The target was a nuclear transport factor 2 family protein from Cyclobacteriaceae, with this sequence: MVKNFLCYLFVCICQFTLTAEAQVIEEIKTAGQIYAYAQIQGDYEILLDFTYPKLIERAGGRTAMKNILKQIQDTKINKGQKLTALEFGDDIQFTTNATEVHAVVPFITVTKVPGGTITSESTLIAVGTESRDNWYFIETTSINEENISKVLPSWDHSLELPYKKPPVYKEDPL

Its site combined helices, strands and loops, and was occupied by a 73-residue, three-helix minibinder that started as: SPESYRRVLRELDEFIAEADALERRLREVRARGGGGEDEEEEADLKQKIARLQAKTPLQILPRFILKMLDDDD

In silico complex, binder last:
Amino acid sequence: MVKNFLCYLFVCICQFTLTAEAQVIEEIKTAGQIYAYAQIQGDYEILLDFTYPKLIERAGGRTAMKNILKQIQDTKINKGQKLTALEFGDDIQFTTNATEVHAVVPFITVTKVPGGTITSESTLIAVGTESRDNWYFIETTSINEENISKVLPSWDHSLELPYKKPPVYKEDPL
Amino acid sequence: SPESYRRVLRELDEFIAEADALERRLREVRARGGGGEDEEEEADLKQKIARLQAKTPLQILPRFILKMLDDDD
Repeated sequence: MVKNFLCYLFVCICQFTLTAEAQVIEEIKTAGQIYAYAQIQGDYEILLDFTYPKLIERAGGRTAMKNILKQIQDTKINKGQKLTALEFGDDIQFTTNATEVHAVVPFITVTKVPGGTITSESTLIAVGTESRDNWYFIETTSINEENISKVLPSWDHSLELPYKKPPVYKEDPL
Repeated sequence: SPESYRRVLRELDEFIAEADALERRLREVRARGGGGEDEEEEADLKQKIARLQAKTPLQILPRFILKMLDDDD
């Protein structure tokens, strides 16, 4: 009697936690698809809706950051460089602290350059607010364990920032 | 702030200059058409250039913000 009740309780708890975890992963992937679309299209209004607010503040505000991003993008286009794909990997690790969800999200970019393409593997940090009404992304290229607290003071150090791989250049066919 | 914006623009100019210098160096190495040591330098330059070219605008910009924060400390 008690054994059967404890077994049912364990199964219910496991199913609830698996469903909740899958929902967090789905929310991150959905926000990430919009973020990837905005980056590929150069839609900085949408992109800034998904950019971690402290980064926008530190860049001098939304208008300033938009202008800087557009200027960088224009420079890259003038050099024949264009992001053509941004895809998320499946191995998303996350934690919940008292007020936020933090996740490490693998992603792959494909960039068209003069003479070929470059494939690069990197990571994003995803930040879900307490209500999970909003998801924000933080690029990790210049981030390490020593400086991440300057951007995200509540970072849970139990998450590991992955080792960064060198990009792979592939020449266009003749 | 206007000061923060101007600092980011200076960092961007330095980043562009770094990229241009690597590209110029690669052209110089290729123009020599050497073997051995030139092949190693060419491969190294190609990898450095690829790392810069692969970065999205949002991968470039936080580098400037973090550098500015370090300078203020």

The target's helices offered a nonpolar patch, including M65, I68, L69 and I72, with K76 and K79 farther along. Its strands contributed V113, I118 and E139, and its loops T141, S142 and P167. All structures and binding outcomes here were predicted, and none was measured.

Round 1 tested P57L, which, per the model, probably lowered affinity. At the start of binder helix 3, proline had rested against target I72, Q73 and K76. Leucine kept K76 but traded the others for target Q81, the pose shifted, and the backbone of binder Q53 lost its hydrogen bond to target K76. The compact ring may have seated this corner in a way the longer side chain could not. P57 stayed.

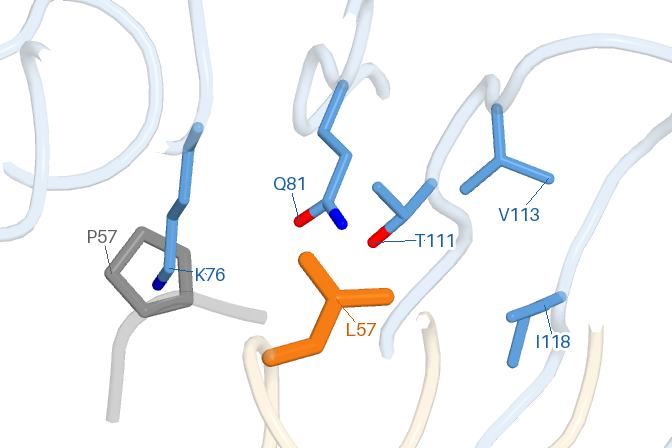
P57L near target K76, Q81 and V113, with the old binder laid onto the new pose, the old side chain gray, the new one orange and target residues blue. Only one of the repeated predictions is pictured each time, with dashes for its possible hydrogen bonds; some don't hold up in repeat predictions, and the text doesn't count them.

Round 2 made L52F in binder helix 2, which on this prediction would strengthen binding. Both leucine and phenylalanine only grazed target K76, so direct contacts did not explain the gain. Elsewhere, binder P57 reached target L69 and binder L66 reached target N147, perhaps through a small settling of the helices. L52F was carried forward.

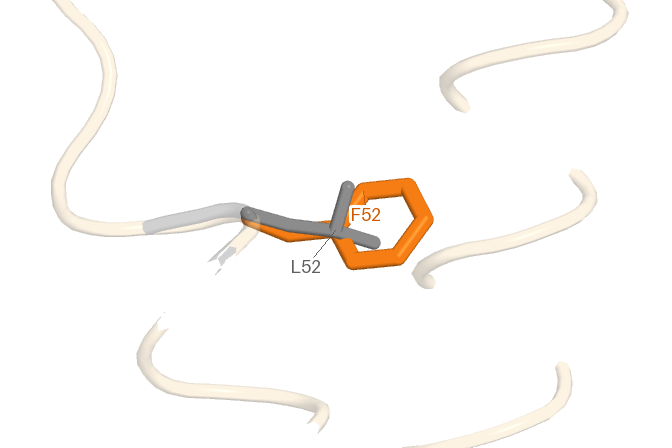
L52F, with no target residue close enough to be drawn.

In round 3, the K55L variant was a stronger predicted binder than the best design so far. In the binder loop between helices 2 and 3, either residue lay against target T141 and hydrogen-bonded through its backbone to target K76. With these contacts unchanged, one possible explanation was the removal of a positive charge near a lysine-bearing surface. K55L was kept alongside L52F.

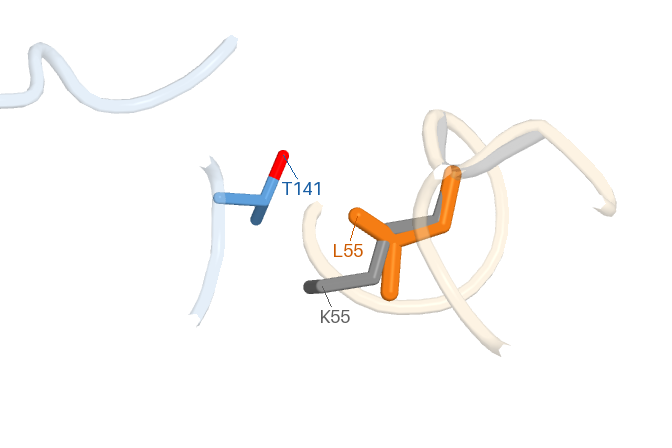
K55L beside target T141.

When round 4 introduced L58M, modelled binding held steady. From binder helix 3, leucine had contacted target Y35, L47 and L69. The more flexible methionine left Y35 and added target Q39, M65 and E139, but touching more residues brought no evident benefit. L58 was retained.

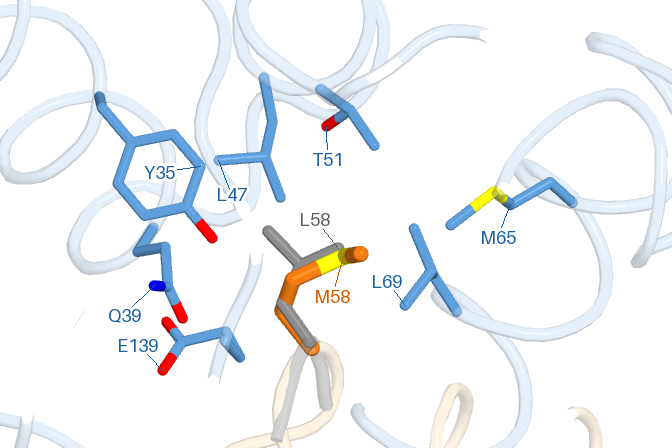
L58M among target Y35, Q39, L47, M65, L69 and E139.

Round 5 tried Q53I, which the model indicated probably lowered affinity sharply. Glutamine, near the end of binder helix 2, had stretched across target Q81, V113 and I118. Isoleucine preserved the backbone hydrogen bond to target K76 but lost V113, and new hydrogen bonds elsewhere did not compensate. Its shorter, branched shape may have fitted this surface poorly, and it was dropped.

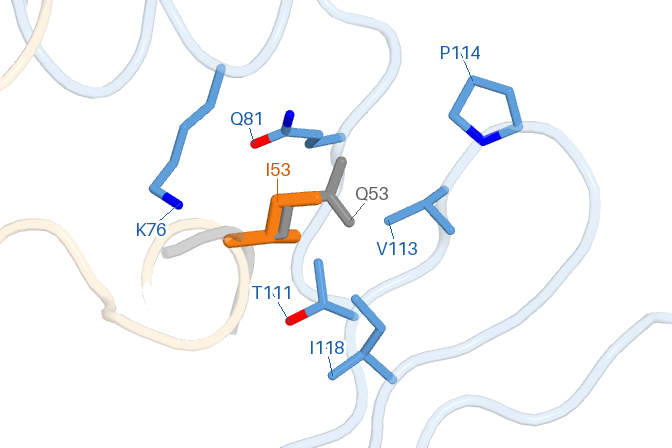
Q53I with target K76, Q81, V113 and I118.

Round 6 brought L61Y, which as computed would make binding no different. Leucine in binder helix 3 had sat on target M65, I68 and L69. Tyrosine gave up L69 and hydrogen-bonded to the backbone of target L55 and A59, while binder I65 lost contact with target L55. The new bonds may merely have offset the lost packing, and L61 remained.

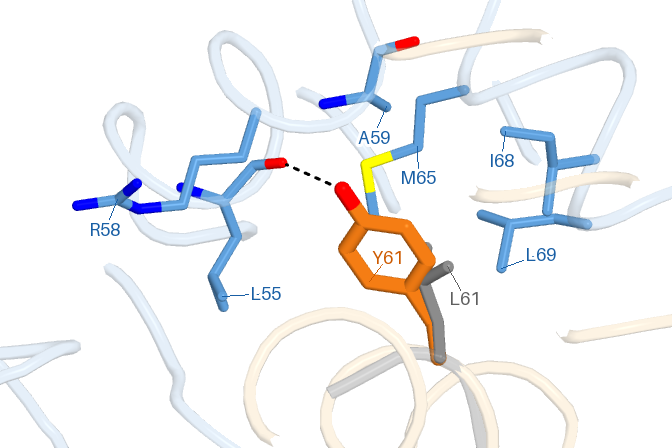
L61Y near target L55, A59, M65, I68 and L69.

The Q53P variant of round 7 was predicted to be a far weaker binder than the best design so far. Like isoleucine, proline kept the backbone bond to target K76 and lost target V113. Binder Q47 and R51 also came away from target P167. Proline may have distorted helix 2, but the shared loss suggested that glutamine's reach mattered. Q53 stayed.

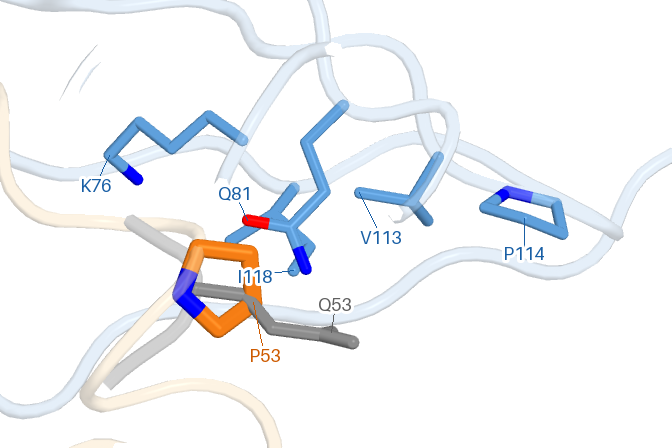
Q53P with target K76, Q81, V113 and I118.

When I16P was introduced in round 8, predicted binding declined steeply. Isoleucine in binder helix 1 had leaned on target T75, whereas proline only brushed target K79, and the salt bridge from binder E23 to that lysine disappeared. Lacking a backbone amide hydrogen, proline probably disturbed the helix as well as removing a contact. It was discarded.

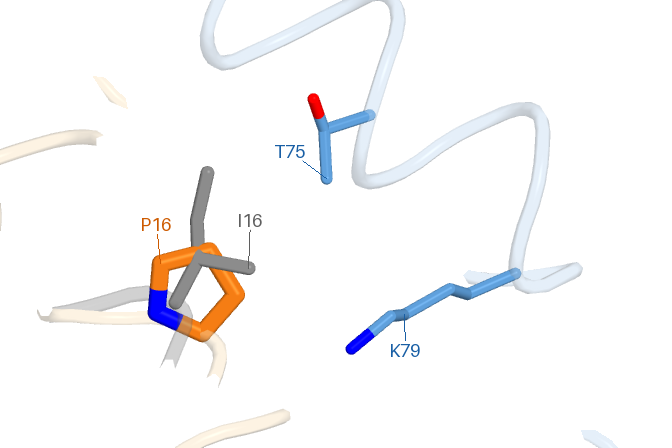
I16P beside target T75 and K79.

Round 9 tested L58K/L69T in binder helix 3, and by the model's account the pair probably reduced affinity. Binder K58 formed hydrogen bonds to target Y35 and T51 and a salt bridge with target E139, but lost leucine's contact with target L69. Binder T69 kept target K150 and lost target R58. Burying a charge may have cost more than the new bonds returned, although neither substitution was tested alone. Neither was kept.

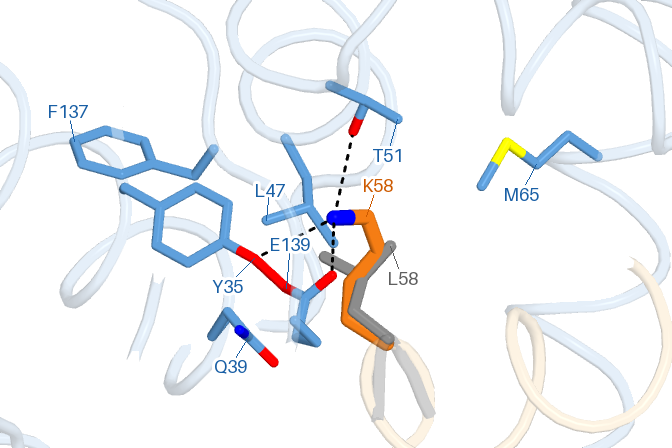
L58K among target Y35, L47, T51, M65 and E139.

Round 10 made D70E, which on this prediction would leave binding about the same. Aspartate, late in binder helix 3, had formed a salt bridge with target K150, which the longer glutamate scarcely touched. That bridge therefore seemed to contribute little. D70 was retained.

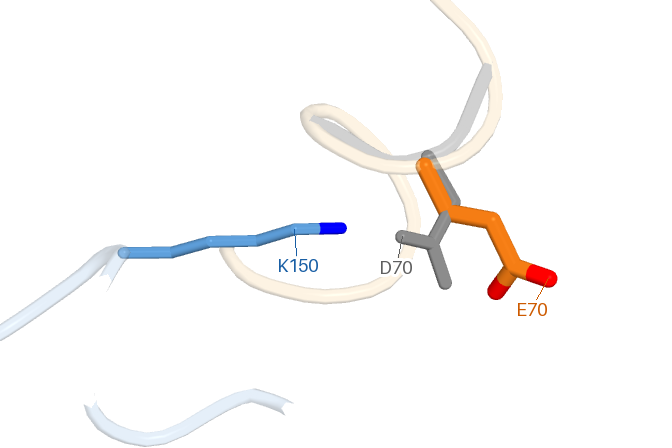
D70E beside target K150.

In round 11, the A50S/R63E variant was a weaker binder in the model than the best design so far. Serine in binder helix 2, like alanine, only skimmed target I118, P167 and Y169. Glutamate in helix 3 settled against target S142, which arginine had hardly reached. Meanwhile, binder K46 lost its salt bridge to target E171, and binder Q47 its hydrogen bond to target P167. Serine's lower helix propensity or the charge reversal could have been responsible, and both substitutions were dropped.

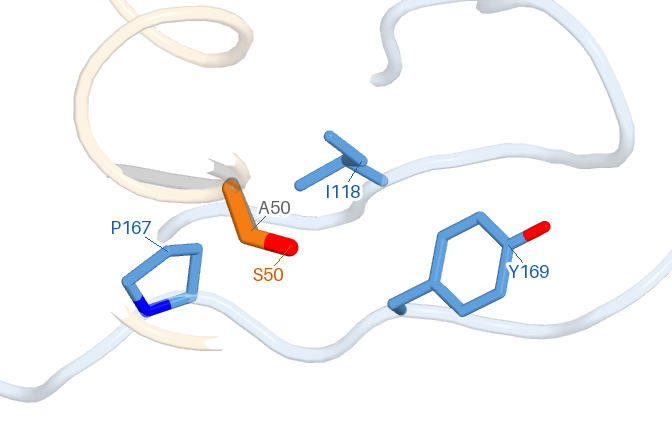
A50S near target I118, P167 and Y169.

When round 12 introduced L66I, computed binding was essentially unchanged. This position in binder helix 3 stayed against target S142 and exchanged target N147 for I143, apparently an even trade between nonpolar side chains of equal size. L66 remained.

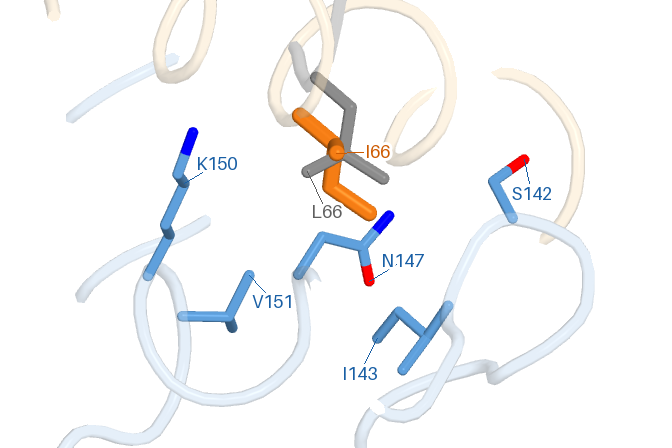
L66I with target S142, I143 and N147.

Round 13 tried E23K/T56Y, which, per the model, probably lowered affinity greatly. E23 in binder helix 1 had paired with target K79, and T56 in the binder loop had touched target L83. The variant could not be placed reliably, so its contacts were unknown. Repulsion between lysines and crowding by tyrosine were both plausible, and the pair was discarded.

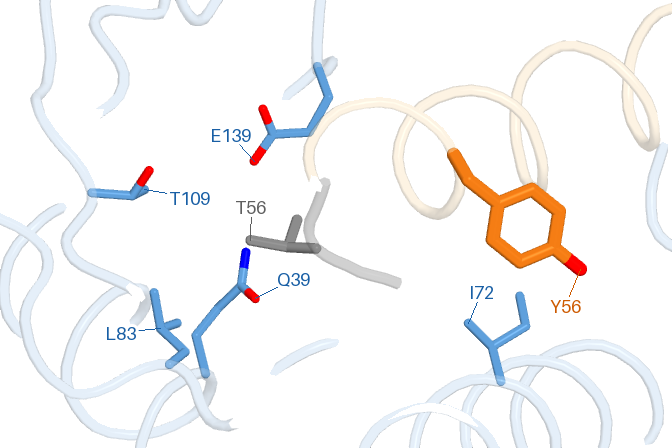
T56Y near target Q39, I72, L83, T109 and E139, with the variant laid onto the earlier design's pose.

Round 14 made L58I, which as predicted would make no real difference to binding. Isoleucine kept target L47 and L69 and replaced target Y35 with Q39 and E139, while binder T56 gained a hydrogen bond to target Q39. As with methionine, the pocket appeared to accept another nonpolar shape. L58 stayed.

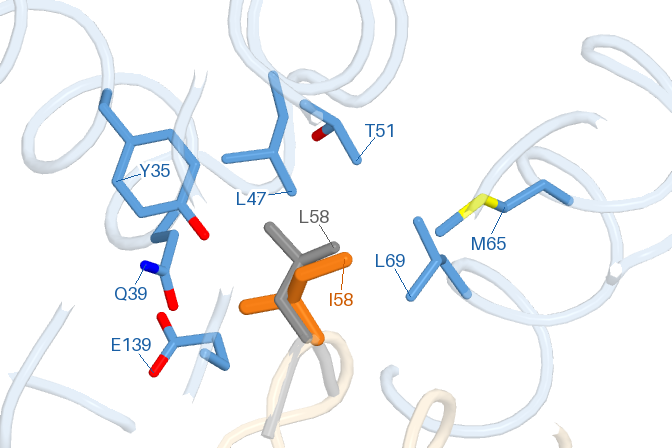
L58I among target Y35, Q39, L47, L69 and E139.

The V8L/L61V variant of round 15 was a stronger predicted binder than the best design so far. In binder helix 1, L8 kept valine's contact with target I68 and extended to target A59. In helix 3, the smaller V61 still covered target M65, I68 and L69. Binder L12 also gained target I68, although binder E23 and K46 lost their salt bridges. Enlarging one side chain while shrinking the other may have let both helices fit the nonpolar patch better, but neither could be credited alone. Both were kept.

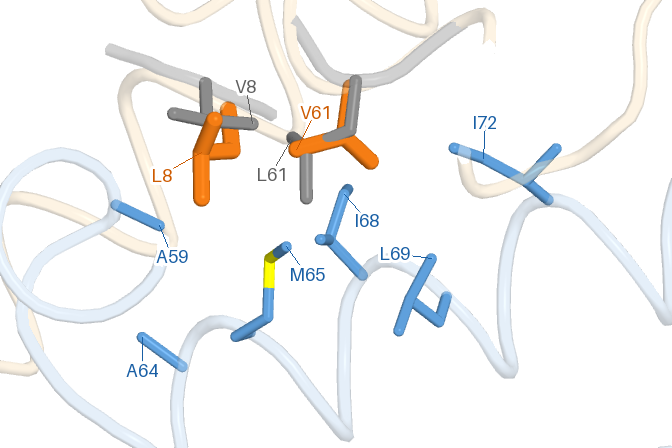
V8L/L61V against target A59, M65, I68 and L69.

The best design overall carried V8L/L52F/K55L/L61V and was predicted to bind far better than the start, with a confidently modelled interface. Its sequence was: SPESYRRLLRELDEFIAEADALERRLREVRARGGGGEDEEEEADLKQKIARFQALTPLQIVPRFILKMLDDDD

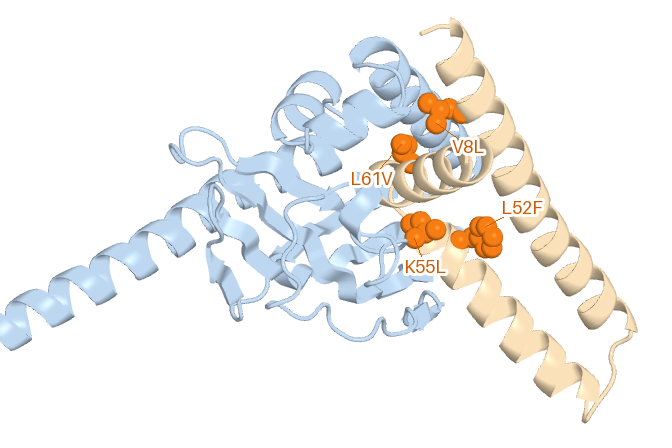
The whole final complex, with the target pale blue, the binder pale orange and the side chains that differ from the start as orange spheres.

Taken together, the predictions favored aliphatic side chains at binder positions 8, 12, 60, 61 and 65, covering the target's helical patch around A59, M65, I68, L69 and I72, with binder I16 on target T75. Binder position 58 accepted leucine, methionine or isoleucine, and position 66 leucine or isoleucine. Around target K76, the model preferred a binder with glutamine at 53 reaching target V113, compact proline at 57, leucine over lysine at 55 and, for unclear reasons, phenylalanine at 52. It disfavored proline at helical binder positions 16 and 53, isoleucine at 53, leucine at 57, and the pairs L58K/L69T, A50S/R63E and E23K/T56Y, each of which added or reversed a charge. Extra hydrogen bonds and salt bridges were an unreliable guide to predicted affinity, which seemed to depend more on close packing and intact helices.